# Side-chain changes in a minibinder against a UPF0102 protein

The target was the UPF0102 protein EYQ05_04535 from Pseudomonadota, or possibly one domain of it. Its site combined a helix face, neighbouring strands and loops, and the C-terminal residue.

Target sequence: MDKRLCNSRYKRRPPGSHHWSEDIAAEFLQRQGLVLLVTNYRNRTGEIDLIMSDDQTLVFVEVKQRRDSQFGRPEESVDIAKQAKLRRTAASYLQRNDRLQSWTCRFDVVAITGSPHAPVCRWIQNAFH

Starting 79-residue minibinder: MVEKKVAEFADSEGFKYKLELIGKNEKKEVYYLYVYDDNGNLKASSFLFVNKEKKSLKASSGLSDELIEKFKEIVLSLQ

Computed backbone of the complex, before any changes:
Amino acid sequence: MDKRLCNSRYKRRPPGSHHWSEDIAAEFLQRQGLVLLVTNYRNRTGEIDLIMSDDQTLVFVEVKQRRDSQFGRPEESVDIAKQAKLRRTAASYLQRNDRLQSWTCRFDVVAITGSPHAPVCRWIQNAFH
Amino acid sequence: MVEKKVAEFADSEGFKYKLELIGKNEKKEVYYLYVYDDNGNLKASSFLFVNKEKKSLKASSGLSDELIEKFKEIVLSLQ
């Protein structure tokens, strides 16, 4: 068993590792034609799981892992406090990337169920504004 | 920090605009613009990046030049 989970303020992860669902989401979105710009972007404001581009649209992606394959989508919504944090973190990213400030932006969710060997992805574009 | 509503207004077509300040420093501010139709449905949103030194505004969505100038006037007047 190669995976290790460490306790920390931020659910500590080894350097260079991501939760497997984030890797699956990035690969899924790349197959849809999106370009990966940044994984696991962080600053003091918060973190964004994936930052992608879709043509000249900048896509900020929240990856959500679900254990239950039943339909019903409470796990796919992003609560209001998290939405605000994601907007602030995205703003901070864009402050550092002046050329991207005129691009259209959107916030997407990728919900992943199943296992690393048999993942199921649901992609919700424009999950919130 | 919680986003703070700093302005709201409506145009003659019934669209409502709400601005929230997301972040600021000495030279730059970032606002988030929400655009609602006359039924209250959120139809669009945009970051507005303000450089106070250059007195410029960039939007992360395709706002008309007229709207950009209007928001620039509003945001710069909030000083």

All structures here were computer models, and the effects on binding were predicted from their interfaces, not measured.

At the start, the binder laid its β-sheet across the site. Binder F47 sat among target R87, A90, A91, L94, C105 and F107, with binder V30, Y32 and F49 packed around it. Binder E3 and K58 formed salt bridges with target R87 and D98, respectively. Each step changed the best design so far, the incumbent.

## Step 1: I22V

Versus the starting design, the I22V variant was predicted to bind about equally well. On binder strand 2, isoleucine had only grazed target R87, R88 and A91, whereas valine packed against the latter two. Among other shifts, binder E20 gained a salt bridge to target R87 while binder K58 lost its bridge to target D98. These may have cancelled out, and the change was dropped.

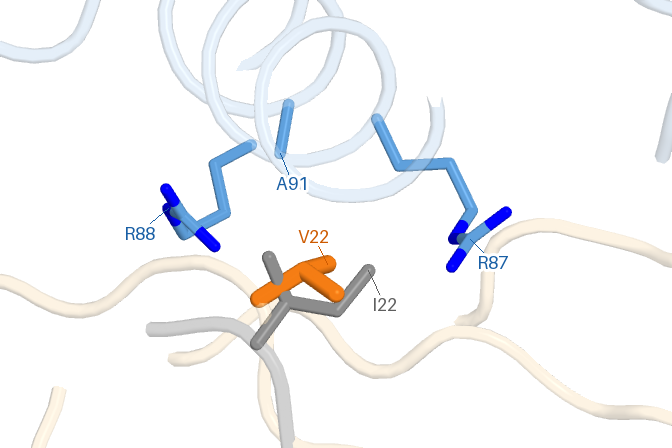
I22V, with the old side chain in gray, the new one in orange and target R87, R88 and A91 in blue. The close-ups each come from a single predicted structure, whose polar contacts are dashed; the text goes by what most predictions agree on, which may be fewer bonds.

## Step 2: S61G

The computed verdict on S61G was improved binding. This loop serine had only brushed target W103 and T104, but glycine made backbone hydrogen bonds with target S102 and W103. Glycine allows backbone angles that other residues resist, which probably let the loop line up. Elsewhere, binder E20 gained a bridge to target R87, while binder S45 and S60 let go of target H129 and T104, respectively. The variant became the incumbent.

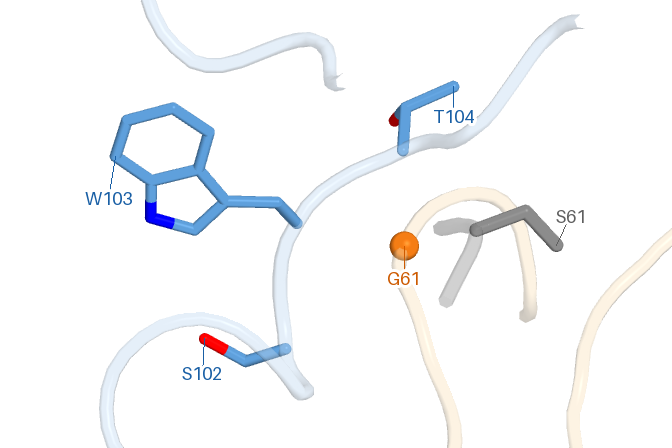
S61G beside target S102, W103 and T104.

## Step 3: F47T

With F47T, the complex was predicted to form far less readily. In the incumbent, this strand 4 phenylalanine lay against target A90, A91, L94 and C105, a nonpolar patch. The variant could not be placed reliably on the target, plausibly because a small, partly polar threonine could not cover that patch. F47 stayed.

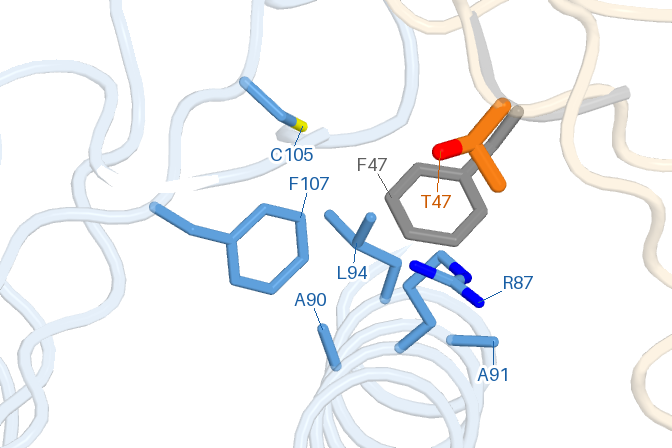
F47T, overlaid on the incumbent's pose, with target A90, A91, L94 and C105.

## Step 4: I22R and F47Q

For I22R with F47Q, predicted binding went sharply downward. Binder I22 had rested on target R88 and binder F47 on the nonpolar patch, but no dependable arrangement emerged for the variant. Arginine near target R88 could have been repelled, and a glutamine amide is costly to bury. The pair was rejected without separating their effects.

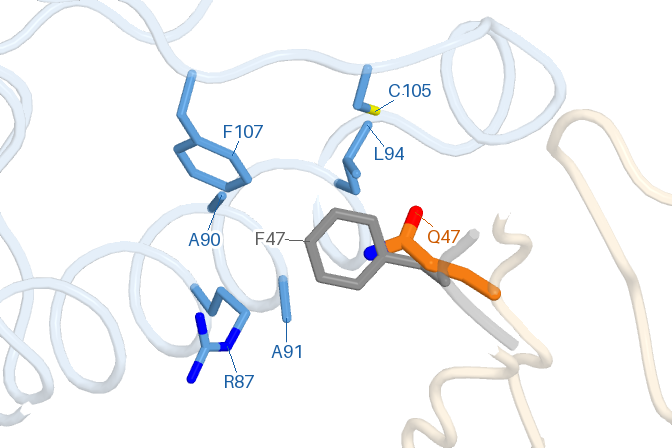
F47Q, overlaid on the incumbent's pose, with target A90, A91, L94 and C105.

## Step 5: F47V

F47V greatly lowered the binder's modelled affinity. The ring's contacts with target A90, A91, L94 and C105 again gave way to an uncertain placement, and the change was discarded. Since valine is nonpolar, hydrophobicity alone seemed insufficient: the patch probably needed the reach and breadth of the ring.

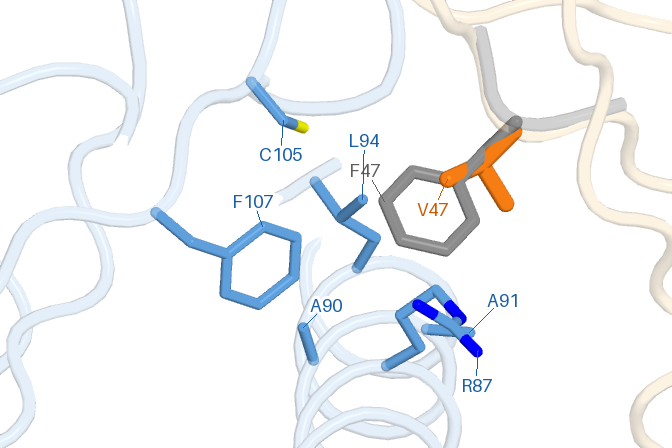
F47V among target R87, A90, A91, L94, C105 and F107.

## Step 6: S60R

Checked in silico, S60R looked like a downgrade. The loop serine had made a backbone hydrogen bond with target Q101, whereas arginine leaned on target T104. Binder S45 regained a hydrogen bond to target H129, but binder Y34 lost its own, and binder E20 lost its bridge to target R87. The bulkier residue may have nudged the whole sheet, and S60 was retained.

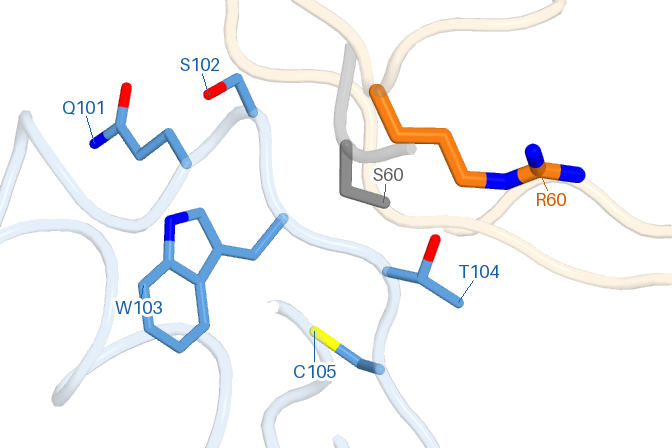
S60R alongside target Q101 through C105.

## Step 7: I22V

Versus the incumbent, which now carried S61G, the I22V variant was predicted to be the stronger binder. Isoleucine had packed only on target R88, while valine met target R87, R88 and A91. Binder Y32 also reached target F107, although binder F49 lost target Q95. The shorter side chain apparently seated the sheet better on the helix, and it was kept. The same change had been neutral in step 1, so its value seemed to depend on the background.

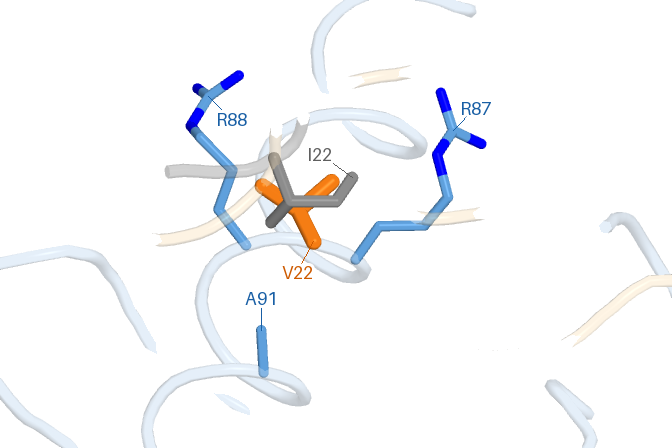
I22V facing target R87, R88 and A91.

## Step 8: K4E and V22I

The modelled verdict on K4E with V22I was reduced binding. Loop position 4 had no lasting contact with the target in either form. Restoring isoleucine narrowed the packing at position 22 to target R88, and target R87 swapped its salt bridge from binder E20 to E3. Reversing step 7 was the likelier cause, though K4E was never tested alone. Neither was kept.

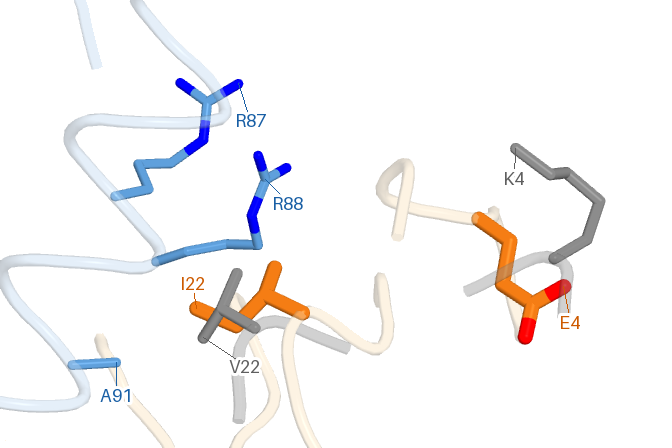
V22I, made together with K4E, near target R87, R88 and A91.

## Step 9: A59E

With A59E, the complex was expected to form much less readily. Both residues at this strand 5 position only skimmed target Q101 and S102, but nearby binder G61 lost its backbone bonds to target S102 and W103. The longer, charged side chain probably displaced that loop, and the change was rejected.

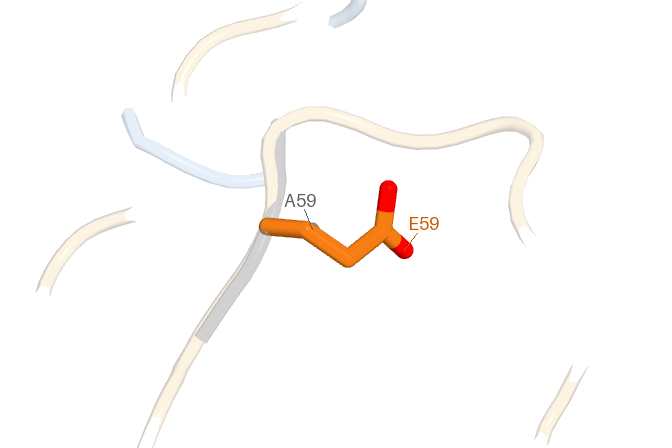
A59E, with no target residue close enough to be drawn.

## Step 10: A59S

For A59S, predicted binding moved in neither direction. Serine skimmed target Q101 and S102 as alanine had, and the binder's G61 bonds survived. Taken with step 9, this suggested that the position tolerated a small polar group but not glutamate's size or charge. A59 stayed.

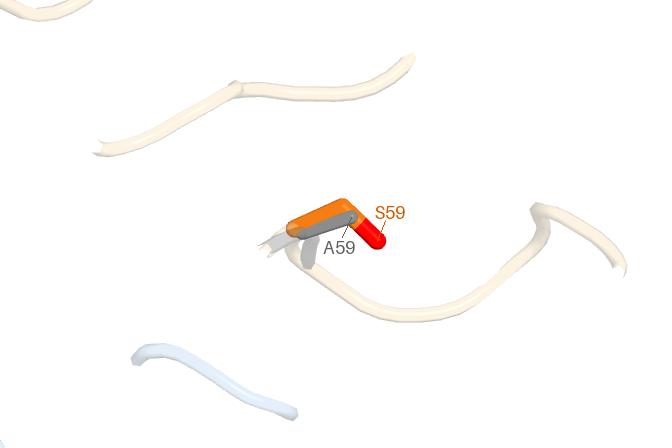
A59S, with no target residue near enough to appear.

## Step 11: N25K

N25K left the computed affinity essentially unchanged. Asparagine and lysine alike made only glancing contact with target Q95, so this loop position probably faced mostly solvent. The incumbent stood.

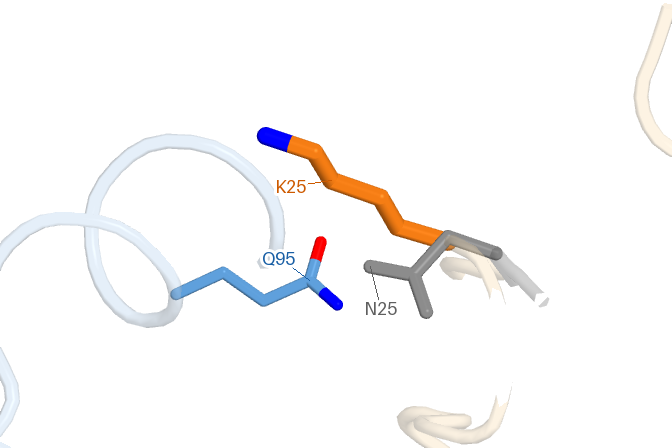
N25K near target Q95.

## Step 12: Y32M

In silico, Y32M looked like a severe downgrade. From strand 3, tyrosine had spanned target R87, F107 and H129, whereas methionine held only R87. Binder E20 also lost its salt bridge, and binder V22 lost target A91. A flexible chain presumably could not replace a flat ring that touched several parts of the site at once. Y32 was retained.

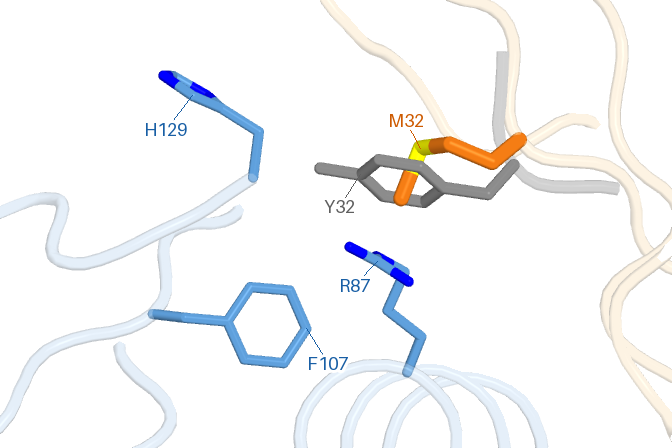
Y32M with target R87, F107 and H129.

## Step 13: Y34W and G62D

Versus the incumbent, the variant with Y34W and G62D was predicted to bind more strongly. On strand 3, tryptophan kept tyrosine's packing on target H129 and the hydrogen bond to its backbone, and replaced a hydrogen bond to target R87 with packing. In the binder loop, G62 had grazed target T104, while aspartate found no steady partner. A broad indole against arginine was a plausible source of the gain, but neither change was isolated. Both were carried forward.

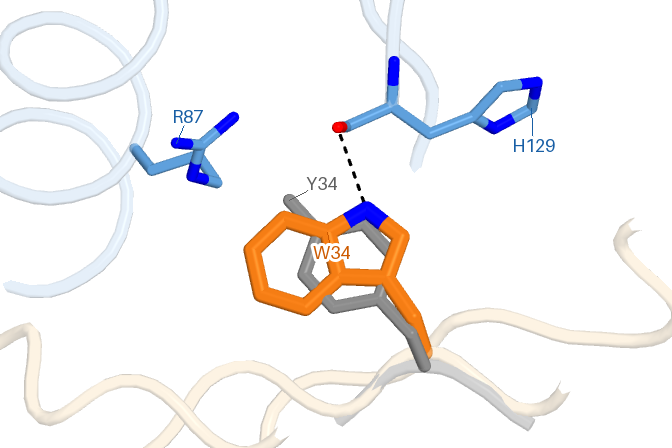
Y34W beside target R87 and H129.

## Step 14: M1Y and E20K

The computed verdict on M1Y with E20K was greatly reduced binding. Binder M1 had made no persistent target contact, while E20 on strand 2 had paired with target R87. The variant had no trustworthy placement and was dropped. Turning that attraction into repulsion was the natural explanation, although M1Y could have contributed.

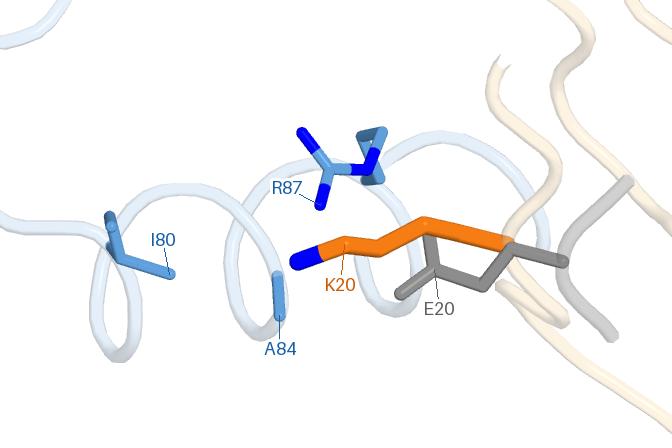
E20K, overlaid on the incumbent's pose, with target I80, A84 and R87.

## Step 15: N25K and K70M

With N25K and K70M, the complex was predicted to form about as readily as before. Binder position 25 still only brushed target Q95, and position 70, on the binder's helix, had no steady target contact as either residue. Both seemed peripheral, and neither was adopted.

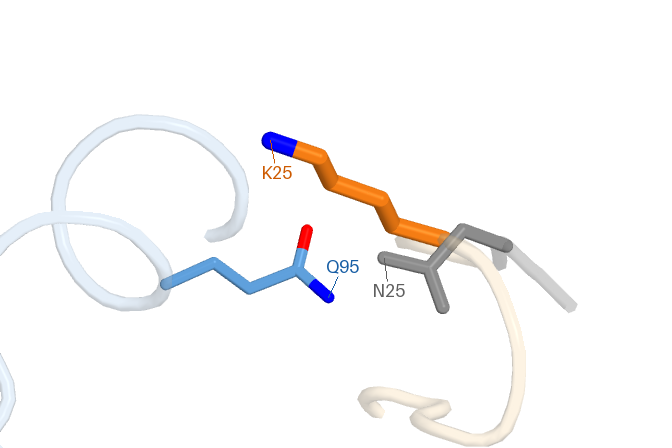
N25K next to target Q95.

## Step 16: F49E

For F49E, predicted binding fell steeply. This strand 4 phenylalanine had covered target L94 and Q101, and the variant gave no convincing bound arrangement. Glutamate probably removed that nonpolar cover while putting a charge against leucine. F49 stayed.

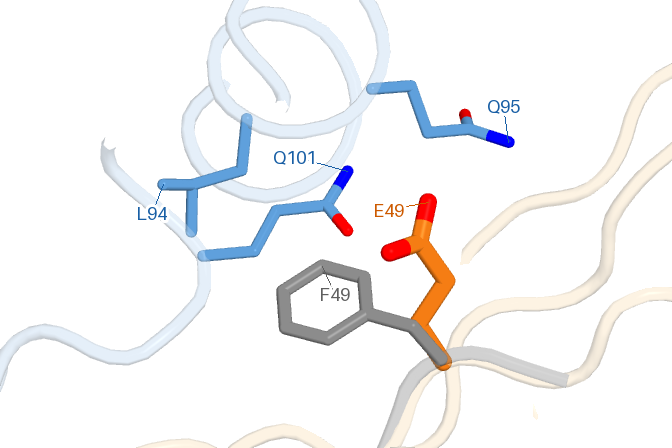
F49E, overlaid on the incumbent's pose, with target L94, Q95 and Q101.

## The resulting design and the target's preferences

The best design came from step 13 and carried I22V, Y34W, S61G and G62D. It was predicted to bind far better than the start, with a confidently modelled interface.

Final sequence: MVEKKVAEFADSEGFKYKLELVGKNEKKEVYYLWVYDDNGNLKASSFLFVNKEKKSLKASGDLSDELIEKFKEIVLSLQ

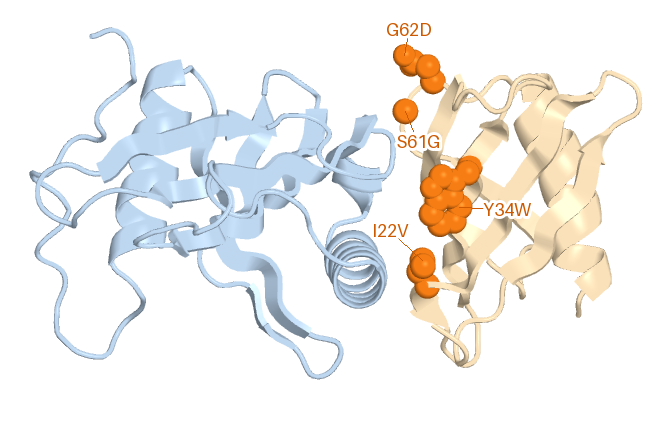
The final complex, with the target in pale blue, the binder in pale orange and side chains that differ from the start as orange spheres.

The predictions favored an aromatic binder face: F47 on target A91, L94 and C105, F49 on target L94 and Q101, and Y32 across target R87, F107 and H129. Binder W34, tested only alongside D62, extended that face over target R87 and H129. Around it, they favored a compact valine at binder position 22, an acid at 20 to meet target R87, and glycine at 61 for backbone pairing with target S102 and W103, with small residues at 59 and 60.

They disfavored small or polar replacements for binder F47, glutamate at 49, methionine in place of the ring at 32, and long charged side chains at 59 or 60. Positive charge at 20 or 22, facing the target's arginines, also looked unfavorable, though that evidence came only from paired changes.